A helical minibinder against a GIY-YIG domain protein

The target is a GIY-YIG domain-containing protein from Eubacteriales, possibly a single domain of it, with this sequence: MAGCTTLSVRNAMYWVYILHCADHTLYTGSTPRLERRIQEHNQGSGAKYTRGRRPVSLRQAWIVENRSQALRLEAFIKKLTRKEKEYLIDDPQDLLRLAKEKGYDFVIKIGDKSD

The starting design is a 66-residue helical minibinder: NPETFEEKIGRKMMAVFKAMGDKMSQAQTRAALKKRSEILRRAEAGEDEAKLDAEFEAFLEEIKAQ

Predicted complex (target, then binder):
């Protein structure tokens, strides 16, 4: 790839999401294509964790500007307790506040949990 | 690598999200995401991407003017 490193970090949308699994556990991930990724999870070609816990359904999602931001936000959410994740699912604007408190200068938008 | 249509639409939407910041309501954000999904679905169905791009640009300008 005749690389332009700036093209690899240009404004491509990424979702950070929380899924509800059939065993009632939660799964956190990130992806540039949320709808396709949920289909992959339910078809068994997603993550090993979700493969045995299908069907999965979307509980909440947020949108960030690029892959690096998505991975950082995903890692942050993965460290939260179940209660904290449930709180964010119910009150998704709080992730914006928490990220700002952590020093993340990210544009974060709520990705509409109904889809 | 040239930018795909999906990447271009996403880039344009994210630029508006950045420009408006906290001024953009959740209702406006949801409307933009819904419009983006519609535009991409129509492109997959074979509609002219240049016309869809122009339509999406006009939609985003309306959001910014609110």
């Amino acid at each position: 790839m005749a690389g332009c490193t700036t093209l690899s970090v240009r404004n491509a949308m990424y979702w950070v999401y929380i899924l509800h699994c059939a065993d009632h556990t939660l799964y956190t991930g990130s992806t540039p294509r949320l709808e396709r990724r949920i289909q992959e999870h339910n078809q068994g070609s997603g993550a090993k964790y979700t493969r045995g816990r299908r069907p999965v359904s979307l509980r909440q999602a947020w949108i960030v500007e690029n892959r690096s931001q998505a991975l950082r936000l995903e890692a942050f959410i993965k460290k939260l307790t179940r209660k904290e994740k449930e709180y964010l699912i119910d009150d998704p604007q709080d992730l914006l506040r928490l990220a700002k408190e952590k020093g993340y200068d990210f544009v974060i938008k709520i990705g509409d949990k109904s889809d | 690598n040239p930018e795909t249509f999906e990447e271009k639409i996403g880039r344009k939407m994210m630029a508006v999200f950045k420009a408006m910041g906290d001024k953009m309501s959740q209702a406006q954000t949801r409307a933009a995401l819904k419009k983006r999904s519609e535009i991409l679905r129509r492109a997959e169905a074979g509609e002219d991407e240049a016309k869809l791009d122009a339509e999406f640009e006009a939609f985003l300008e309306e959001i910014k003017a609110q």

The design meets the target with its first two helices. On helix 1, E6, E7 and K18 form salt bridges with target R33, R10 and E65, respectively. Binder M13 and M14 lie against the target's own M13, F17 rests on target K109, and the backbone of loop residue G21 hydrogen-bonds to that lysine. From helix 2, Q26, T29, L33 and R36 touch target I110, K109, I63 and M13, in that order.

All structures and binding outcomes here are computed predictions, with no measured affinities behind them. Each candidate is made from the best design so far, called the parent, and is compared with it. Replacements are always in the binder.

1. The first candidate is A32->G/R36->H, both on helix 2. A32 has no lasting contact with the target, while binder R36 lies against target M13. Computed binding goes up sharply, and both replacements are carried forward. H36 still covers the methionine and G32 stays out of contact. Elsewhere, binder L33 reaches target M13, L40 settles on target R33 and R41 pairs with target E35, while Q26 leaves target I110. A compact, largely neutral histidine may let helix 2 sit better than arginine does, although the glycine's share cannot be separated.

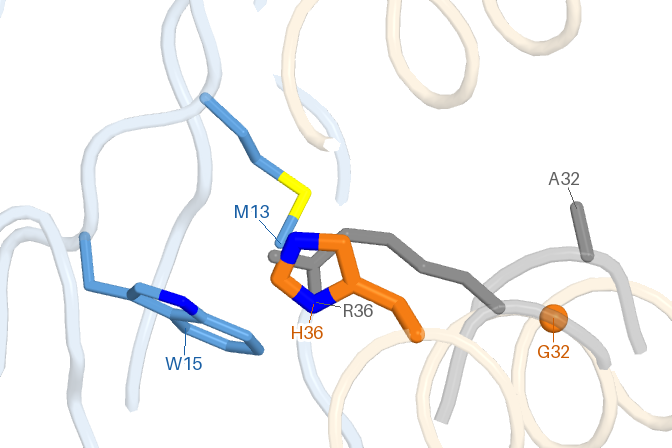
R36->H and A32->G near target M13 and W15, with old side chains in gray, new ones in orange and target residues in blue. Throughout, dashed lines are the polar contacts of just the one model drawn; the discussion ignores those that don't recur across predictions.

2. N1->W/E3->Q alters the amino terminus, where N1 makes a backbone hydrogen bond to target R10 and E3 grazes the same arginine. Predicted affinity is much lower. W1 only brushes R10, without the hydrogen bond, and Q3 makes no regular contact. Losing both that bond and a negative charge near the arginine could account for the drop.

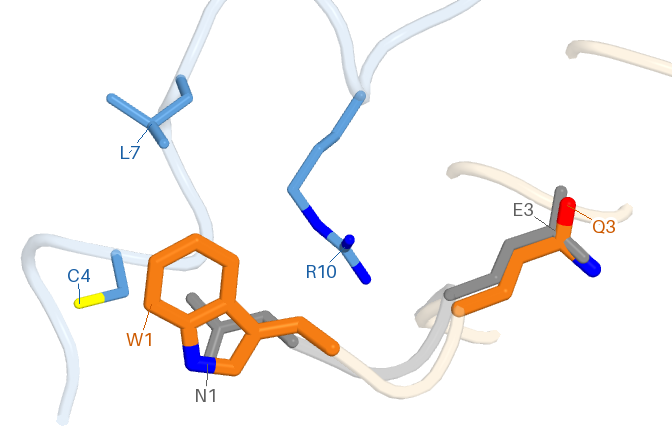
N1->W and E3->Q near target C4, L7 and R10, with the parent superposed on the candidate's pose.

3. In E7->D/L33->E, the first position lies along target R10 and forms a salt bridge with it; the second sits against target M13, W15 and I63. The modelled interface deteriorates badly. D7 keeps the bridge but not the packing. E33 stays on W15 and hydrogen-bonds to it, yet gives up M13 and I63. A carboxylate is costly to strip of water in such a nonpolar patch, and the hydrogen bond and a few new contacts elsewhere apparently do not repay the losses.

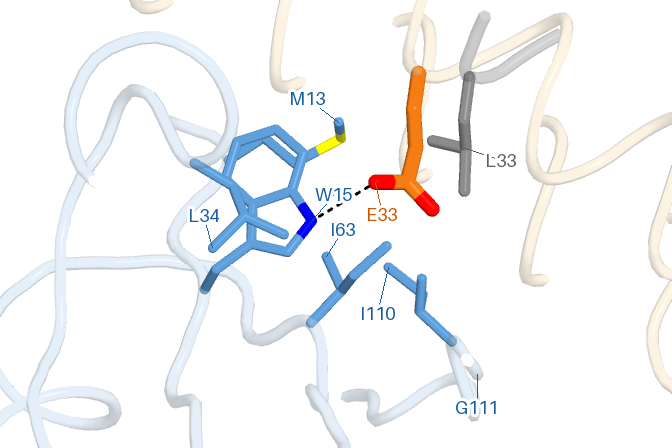
L33->E among target M13, W15, L34, I63 and I110.

4. Next comes E6->D/K18->E, at opposite ends of helix 1. E6 bridges to target R33 and R36, and K18 to target E65. Predicted binding is far weaker. The shorter D6 holds R33 but no longer reaches R36, and E18 loses touch with the target. Reversing the charge beside E65 probably turns attraction into repulsion, on top of the bridge lost at position 6.

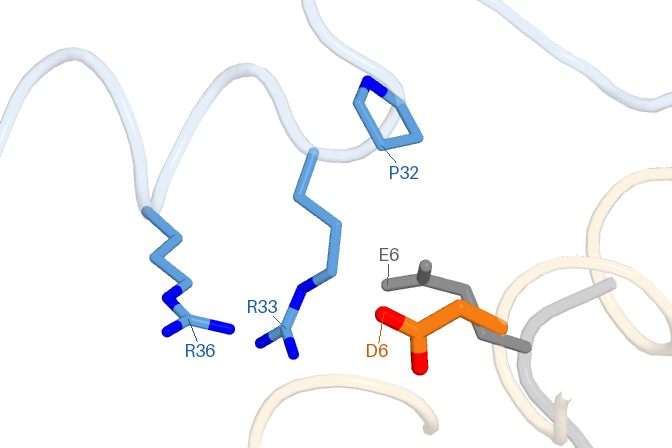
E6->D beside target P32, R33 and R36.

5. Q26->M/R30->A changes two residues of helix 2. Q26 makes no persistent contact in this parent, whereas R30 lies against target D112 and forms a salt bridge with it. Computed binding goes down steeply. M26 finds no partner, and A30 hardly reaches D112. The missing ion pair is the most visible explanation, though the methionine may contribute.

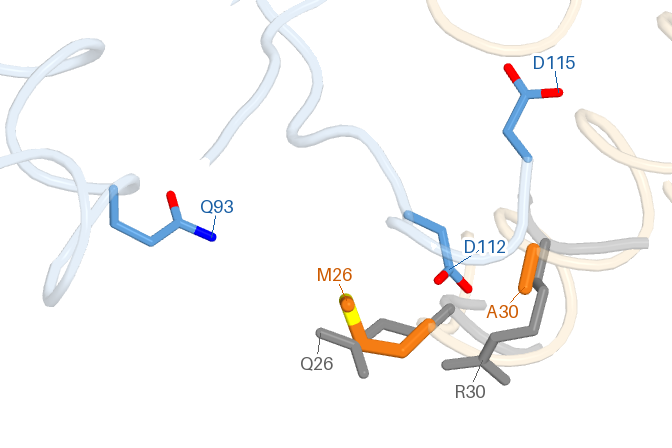
R30->A and Q26->M with target Q93, D112 and D115.

6. The two sites in M24->R/T29->D both face target K109: M24 skims it from the loop between the helices, and T29 rests on it. The result is a much lower predicted affinity, and the candidate cannot be placed reliably on the target. An aspartate near a lysine looks attractive, but it favors helices poorly, and the arginine adds a like charge close to K109. Without a dependable model, either explanation is conjecture.

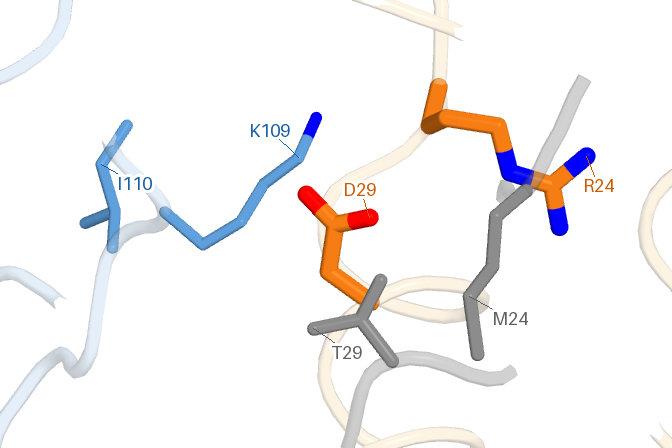
T29->D and M24->R near target K109 and I110.

7. E3->W/M14->S pairs a peripheral position with a central one. E3 has only a glancing contact with target R10, while M14 lies across target M13, I63 and E65. Predicted binding weakens greatly, and again no trustworthy pose emerges. Serine is small and polar, so it would probably leave the surface under M14 uncovered; the tryptophan's effect is unresolved.

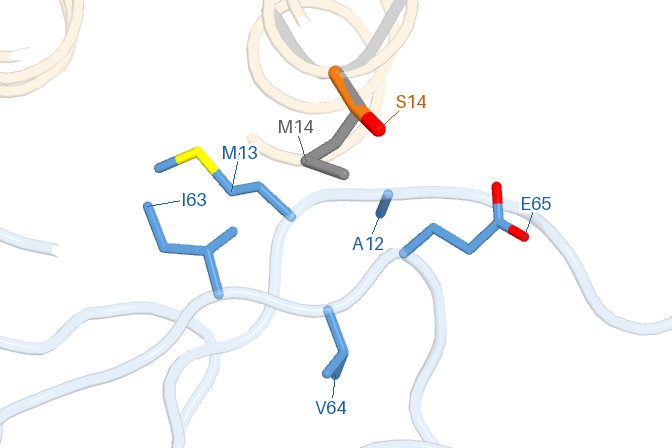
M14->S by target A12, M13, I63, V64 and E65, with the candidate superposed on the parent's pose.

8. P2->Q/G21->A replaces two loop residues that in this parent only brush target R10 and K109, respectively. Computed binding goes down. Q2 and A21 make the same marginal contacts, so the interface offers no explanation. Proline and glycine both have unusual backbone preferences, and the cost may lie in the shape of the loops.

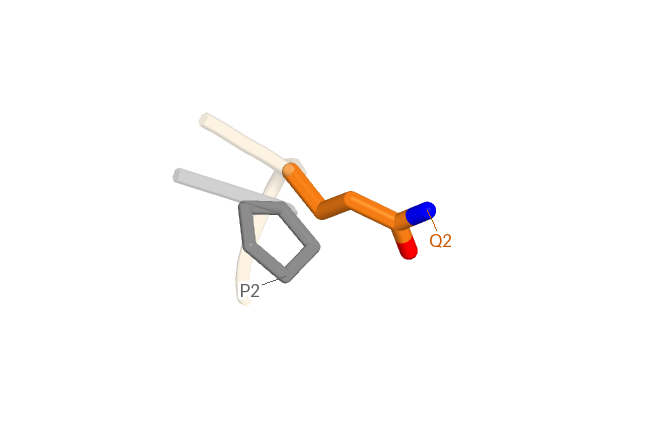
The binder around P2->Q, with no target residue near enough to draw.

9. Q26->K/E44->D works on the two ends of helix 2. Q26 is clear of the target, and E44 forms salt bridges with target R33 and R36. Predicted affinity is higher, making this the new parent. K26 also stays clear, and D44 keeps both bridges, so the contacts do not explain the gain. The shorter acid might hold the arginines with less loss of side-chain freedom, or the lysine might act through longer-range electrostatics.

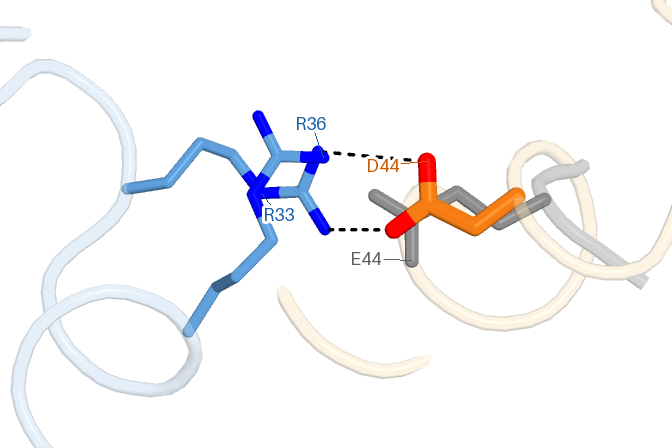
E44->D facing target R33 and R36.

10. R30->L/D44->L puts leucine in place of the residues that bridge to target D112 and to target R33 and R36. Predicted binding is weaker. The binder adopts a different pose, with L30 against target F76, L80, E84, Y87 and L88, and L44 against target L98, K102 and Y104. These nonpolar contacts belong to another surface altogether, which suggests that the two charges help specify the original site.

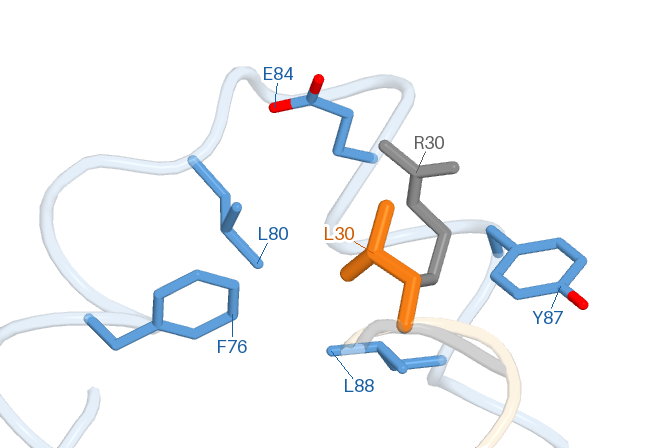
R30->L among target F76, L80, E84, Y87 and L88, with the parent superposed on the candidate's pose.

11. Helix 1 receives E7->W/G10->T. E7 touches target R10 and A12 and pairs with the arginine; G10 just grazes target A12 and M13. Computed binding falls a long way, and the placement of the binder becomes uncertain. Tryptophan cannot make the salt bridge, and a branched threonine may crowd a spot where glycine lets the helix approach closely.

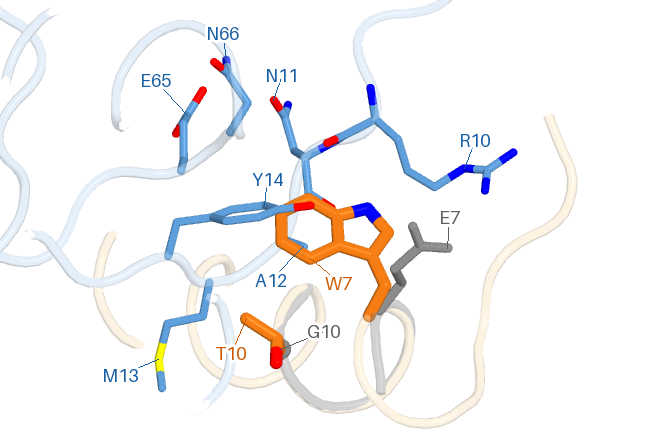
E7->W and G10->T along target R10, N11, A12 and M13, with the candidate superposed on the parent's pose.

12. With E6->A/F17->V, both side chains get smaller. E6 lies on target P32 and R33 and bridges to target R33 and R36, while F17 covers target I108 and K109. The modelled interface deteriorates markedly. A6 makes no lasting contact and V17 retains only K109. Binder M14 also loses target I108, although K18 picks up target V107. Lost ion pairs and thinner packing probably both matter.

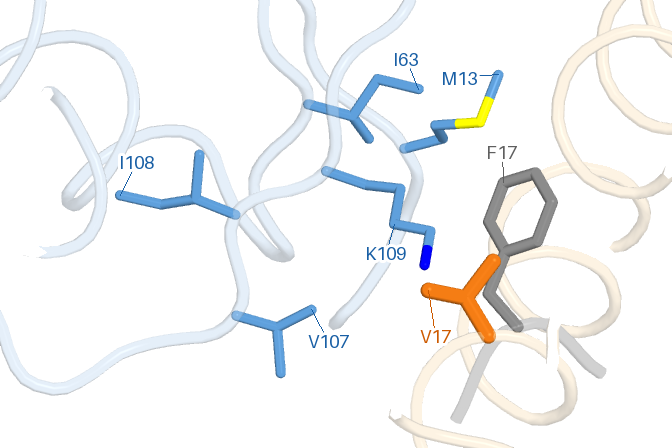
F17->V near target M13, I63, V107, I108 and K109.

13. P2->D/D44->W involves the proline at the edge of target R10 and the aspartate paired with target R33 and R36. Predicted affinity is lower. D2 does not engage the arginine, and the binder shifts to another pose, with W44 on target L34, E35, I38 and L58. As in candidate 10, a hydrophobic residue at 44 accompanies a change of pose, consistent with the acid helping to hold the binder in register.

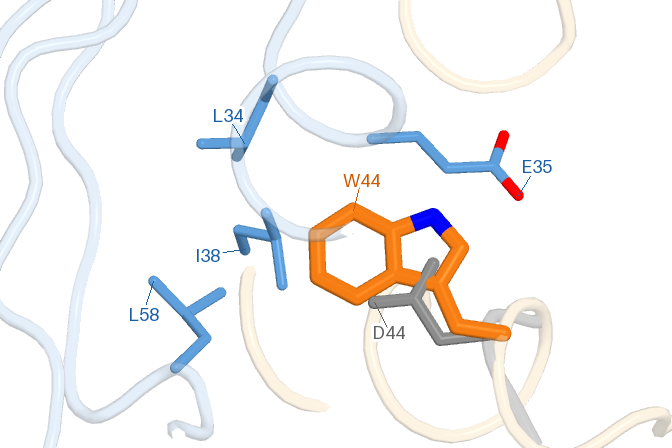
D44->W against target L34, E35, I38 and L58, with the parent superposed on the candidate's pose.

14. The following candidate is F17->Y/L33->P. F17 sits on target I108 and K109, and L33 on target M13, W15 and I63. Predicted binding is much weaker. Y17 loses its hold on the target and P33 keeps only W15. The hydrogen bonds from binder N1 to target R10 and from binder S37 to target E35 also disappear. Proline in mid-helix likely distorts helix 2, so this says little about the tyrosine alone.

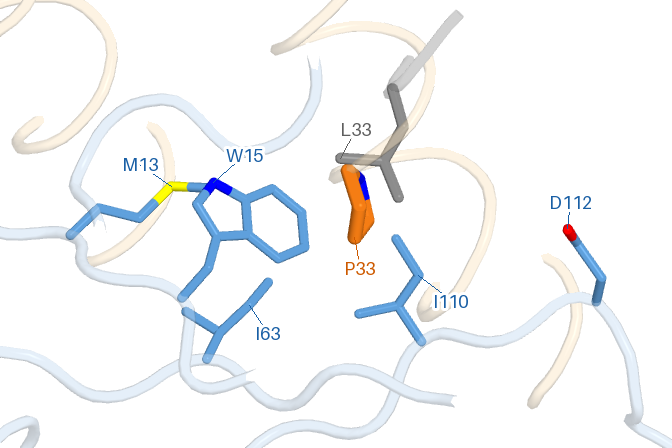
L33->P with target M13, W15, I63, I110 and D112.

15. E3->D/F17->W keeps the chemical class at both positions. E3 lies against target R10 in this parent, and F17 against target I108 and K109. Computed binding goes down heavily. D3 scarcely reaches R10. W17 touches target M13, I63 and K109, but binder M14 loses target I108 and binder L33 loses target M13. The larger ring may be displacing its neighbors while the shorter acid loosens the terminus.

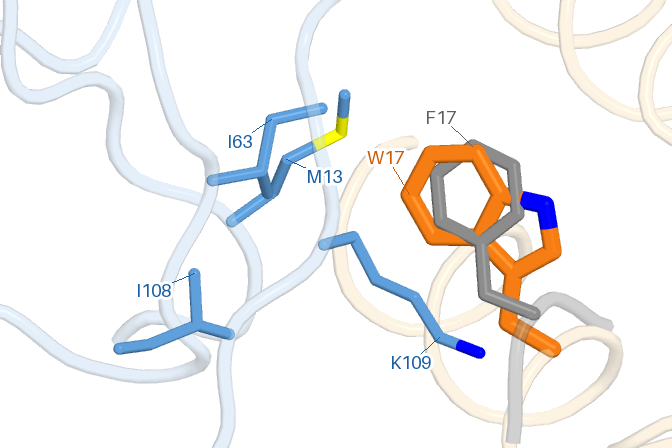
F17->W among target M13, I63, I108 and K109.

16. In R11->Y/H36->N, the arginine skims target N11 and A12, and the histidine covers target M13. The modelled interface deteriorates. Y11 does settle against N11, but N36 makes only faint contact with the methionine, and binder M14 loses target I108. Asparagine may be too small and polar to stand in for the histidine ring.

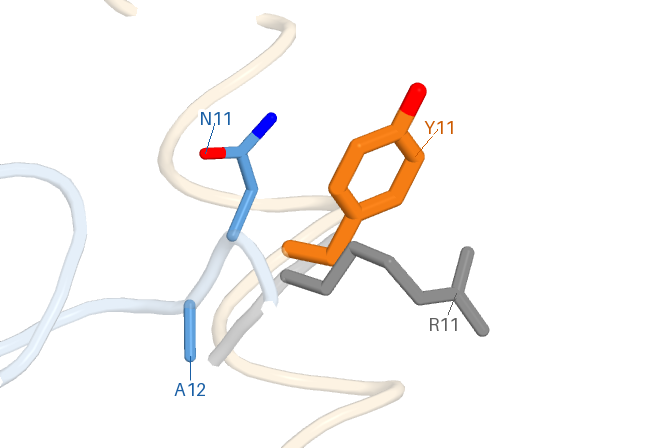
R11->Y next to target N11 and A12.

17. M14->F/F59->H combines a residue lying on target M13, I63, E65 and I108 with one on helix 3 that has no regular target contact. Predicted binding is stronger, and both replacements pass into the parent. F14 spreads over target I63, V64, E65 and V107, while H59 remains out of contact. Binder F17 now reaches target I63, and T29 lies against target K109 and hydrogen-bonds to it. A flat, rigid ring plausibly suits this strand surface better than methionine, though an indirect effect of H59 cannot be excluded.

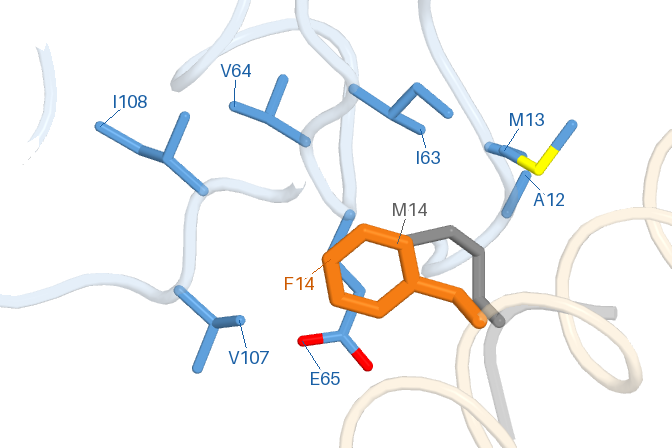
M14->F over target M13, I63, V64, E65, V107 and I108.

18. S37->A/D44->E returns to helix 2, where S37 hydrogen-bonds to target E35 and D44 now bridges only to target R33. Predicted affinity is far lower. A37 barely reaches E35, while E44 pairs with both target R33 and R36, so an extra salt bridge is no guarantee of a gain. The lost hydroxyl may be responsible, but the result also fits a preference for aspartate at 44, as candidate 9 does.

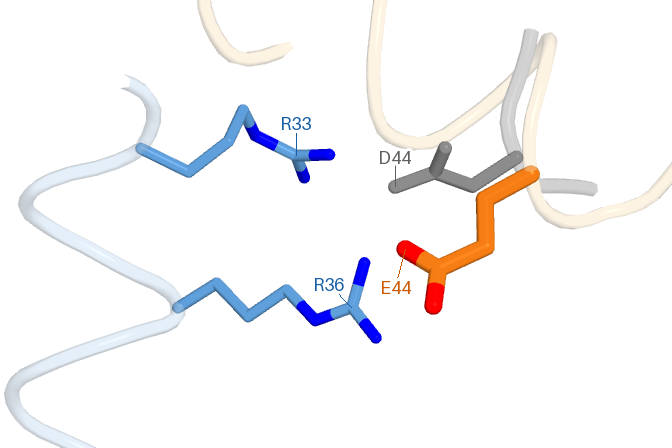
D44->E opposite target R33 and R36.

19. K18->G/L40->R changes the lysine paired with target E65 and the leucine resting on target R33. Computed binding drops sharply, leaving no reliable pose. Glycine removes the ion pair and can destabilize helix 1, while R40 would bring positive charge up to target R33 and R36. Either could unseat the binder.

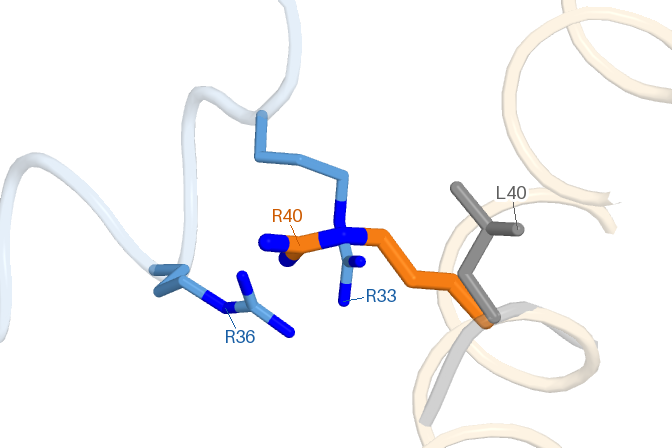
L40->R near target R33 and R36, with the candidate superposed on the parent's pose.

The best design overall is candidate 17, which carries M14->F/Q26->K/A32->G/R36->H/E44->D/F59->H. Its interface is modelled with confidence, and its predicted binding is much stronger than that of the starting design. Its sequence is: NPETFEEKIGRKMFAVFKAMGDKMSKAQTRAGLKKHSEILRRADAGEDEAKLDAEFEAHLEEIKAQ

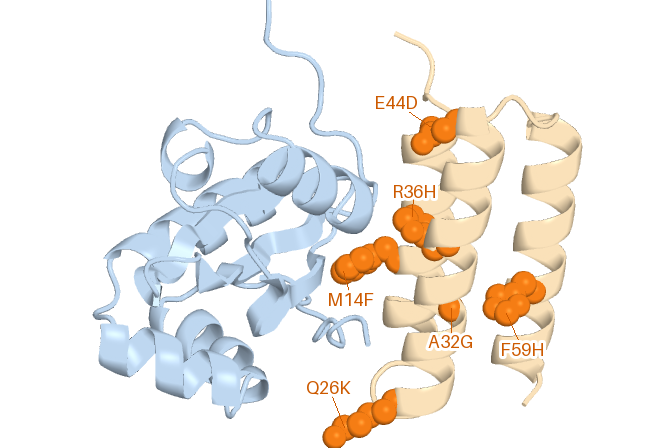
The final complex, with the target in pale blue, the binder in pale orange and the side chains that differ from the start as orange spheres.

For this target, the predictions favor a well-fitted nonpolar center ringed by complementary charges. Because the replacements come in pairs, the preferences at single positions are inferences. The center is target M13, W15, I63, V64 and V107, covered by binder M13, F14, F17, L33 and H36. The favored side chains are phenylalanine at 14 and 17, leucine at 33 and histidine at 36, with T29 hydrogen-bonding to target K109 at the edge.

Around this center, the models favor acids at binder 6 and 44 for target R33, an acid at 7 for target R10, and an amino terminus whose backbone can hydrogen-bond to that arginine. They favor basic residues at binder 18, 30 and 41 for target E65, D112 and E35, a serine at 37 for E35, and a leucine at 40 along target R33. Length seems to matter as well as charge: the best design has glutamate at 6 and 7 but aspartate at 44. K26, G32 and H59 come along without steady contacts, and their value is unknown.

The predictions argue against removing or reversing these charges, putting an acid or proline at 33, shrinking 14, enlarging or shrinking 17, and crowding G10. They also disfavor hydrophobic residues at 44, which both times accompany a different pose and weaker predicted binding.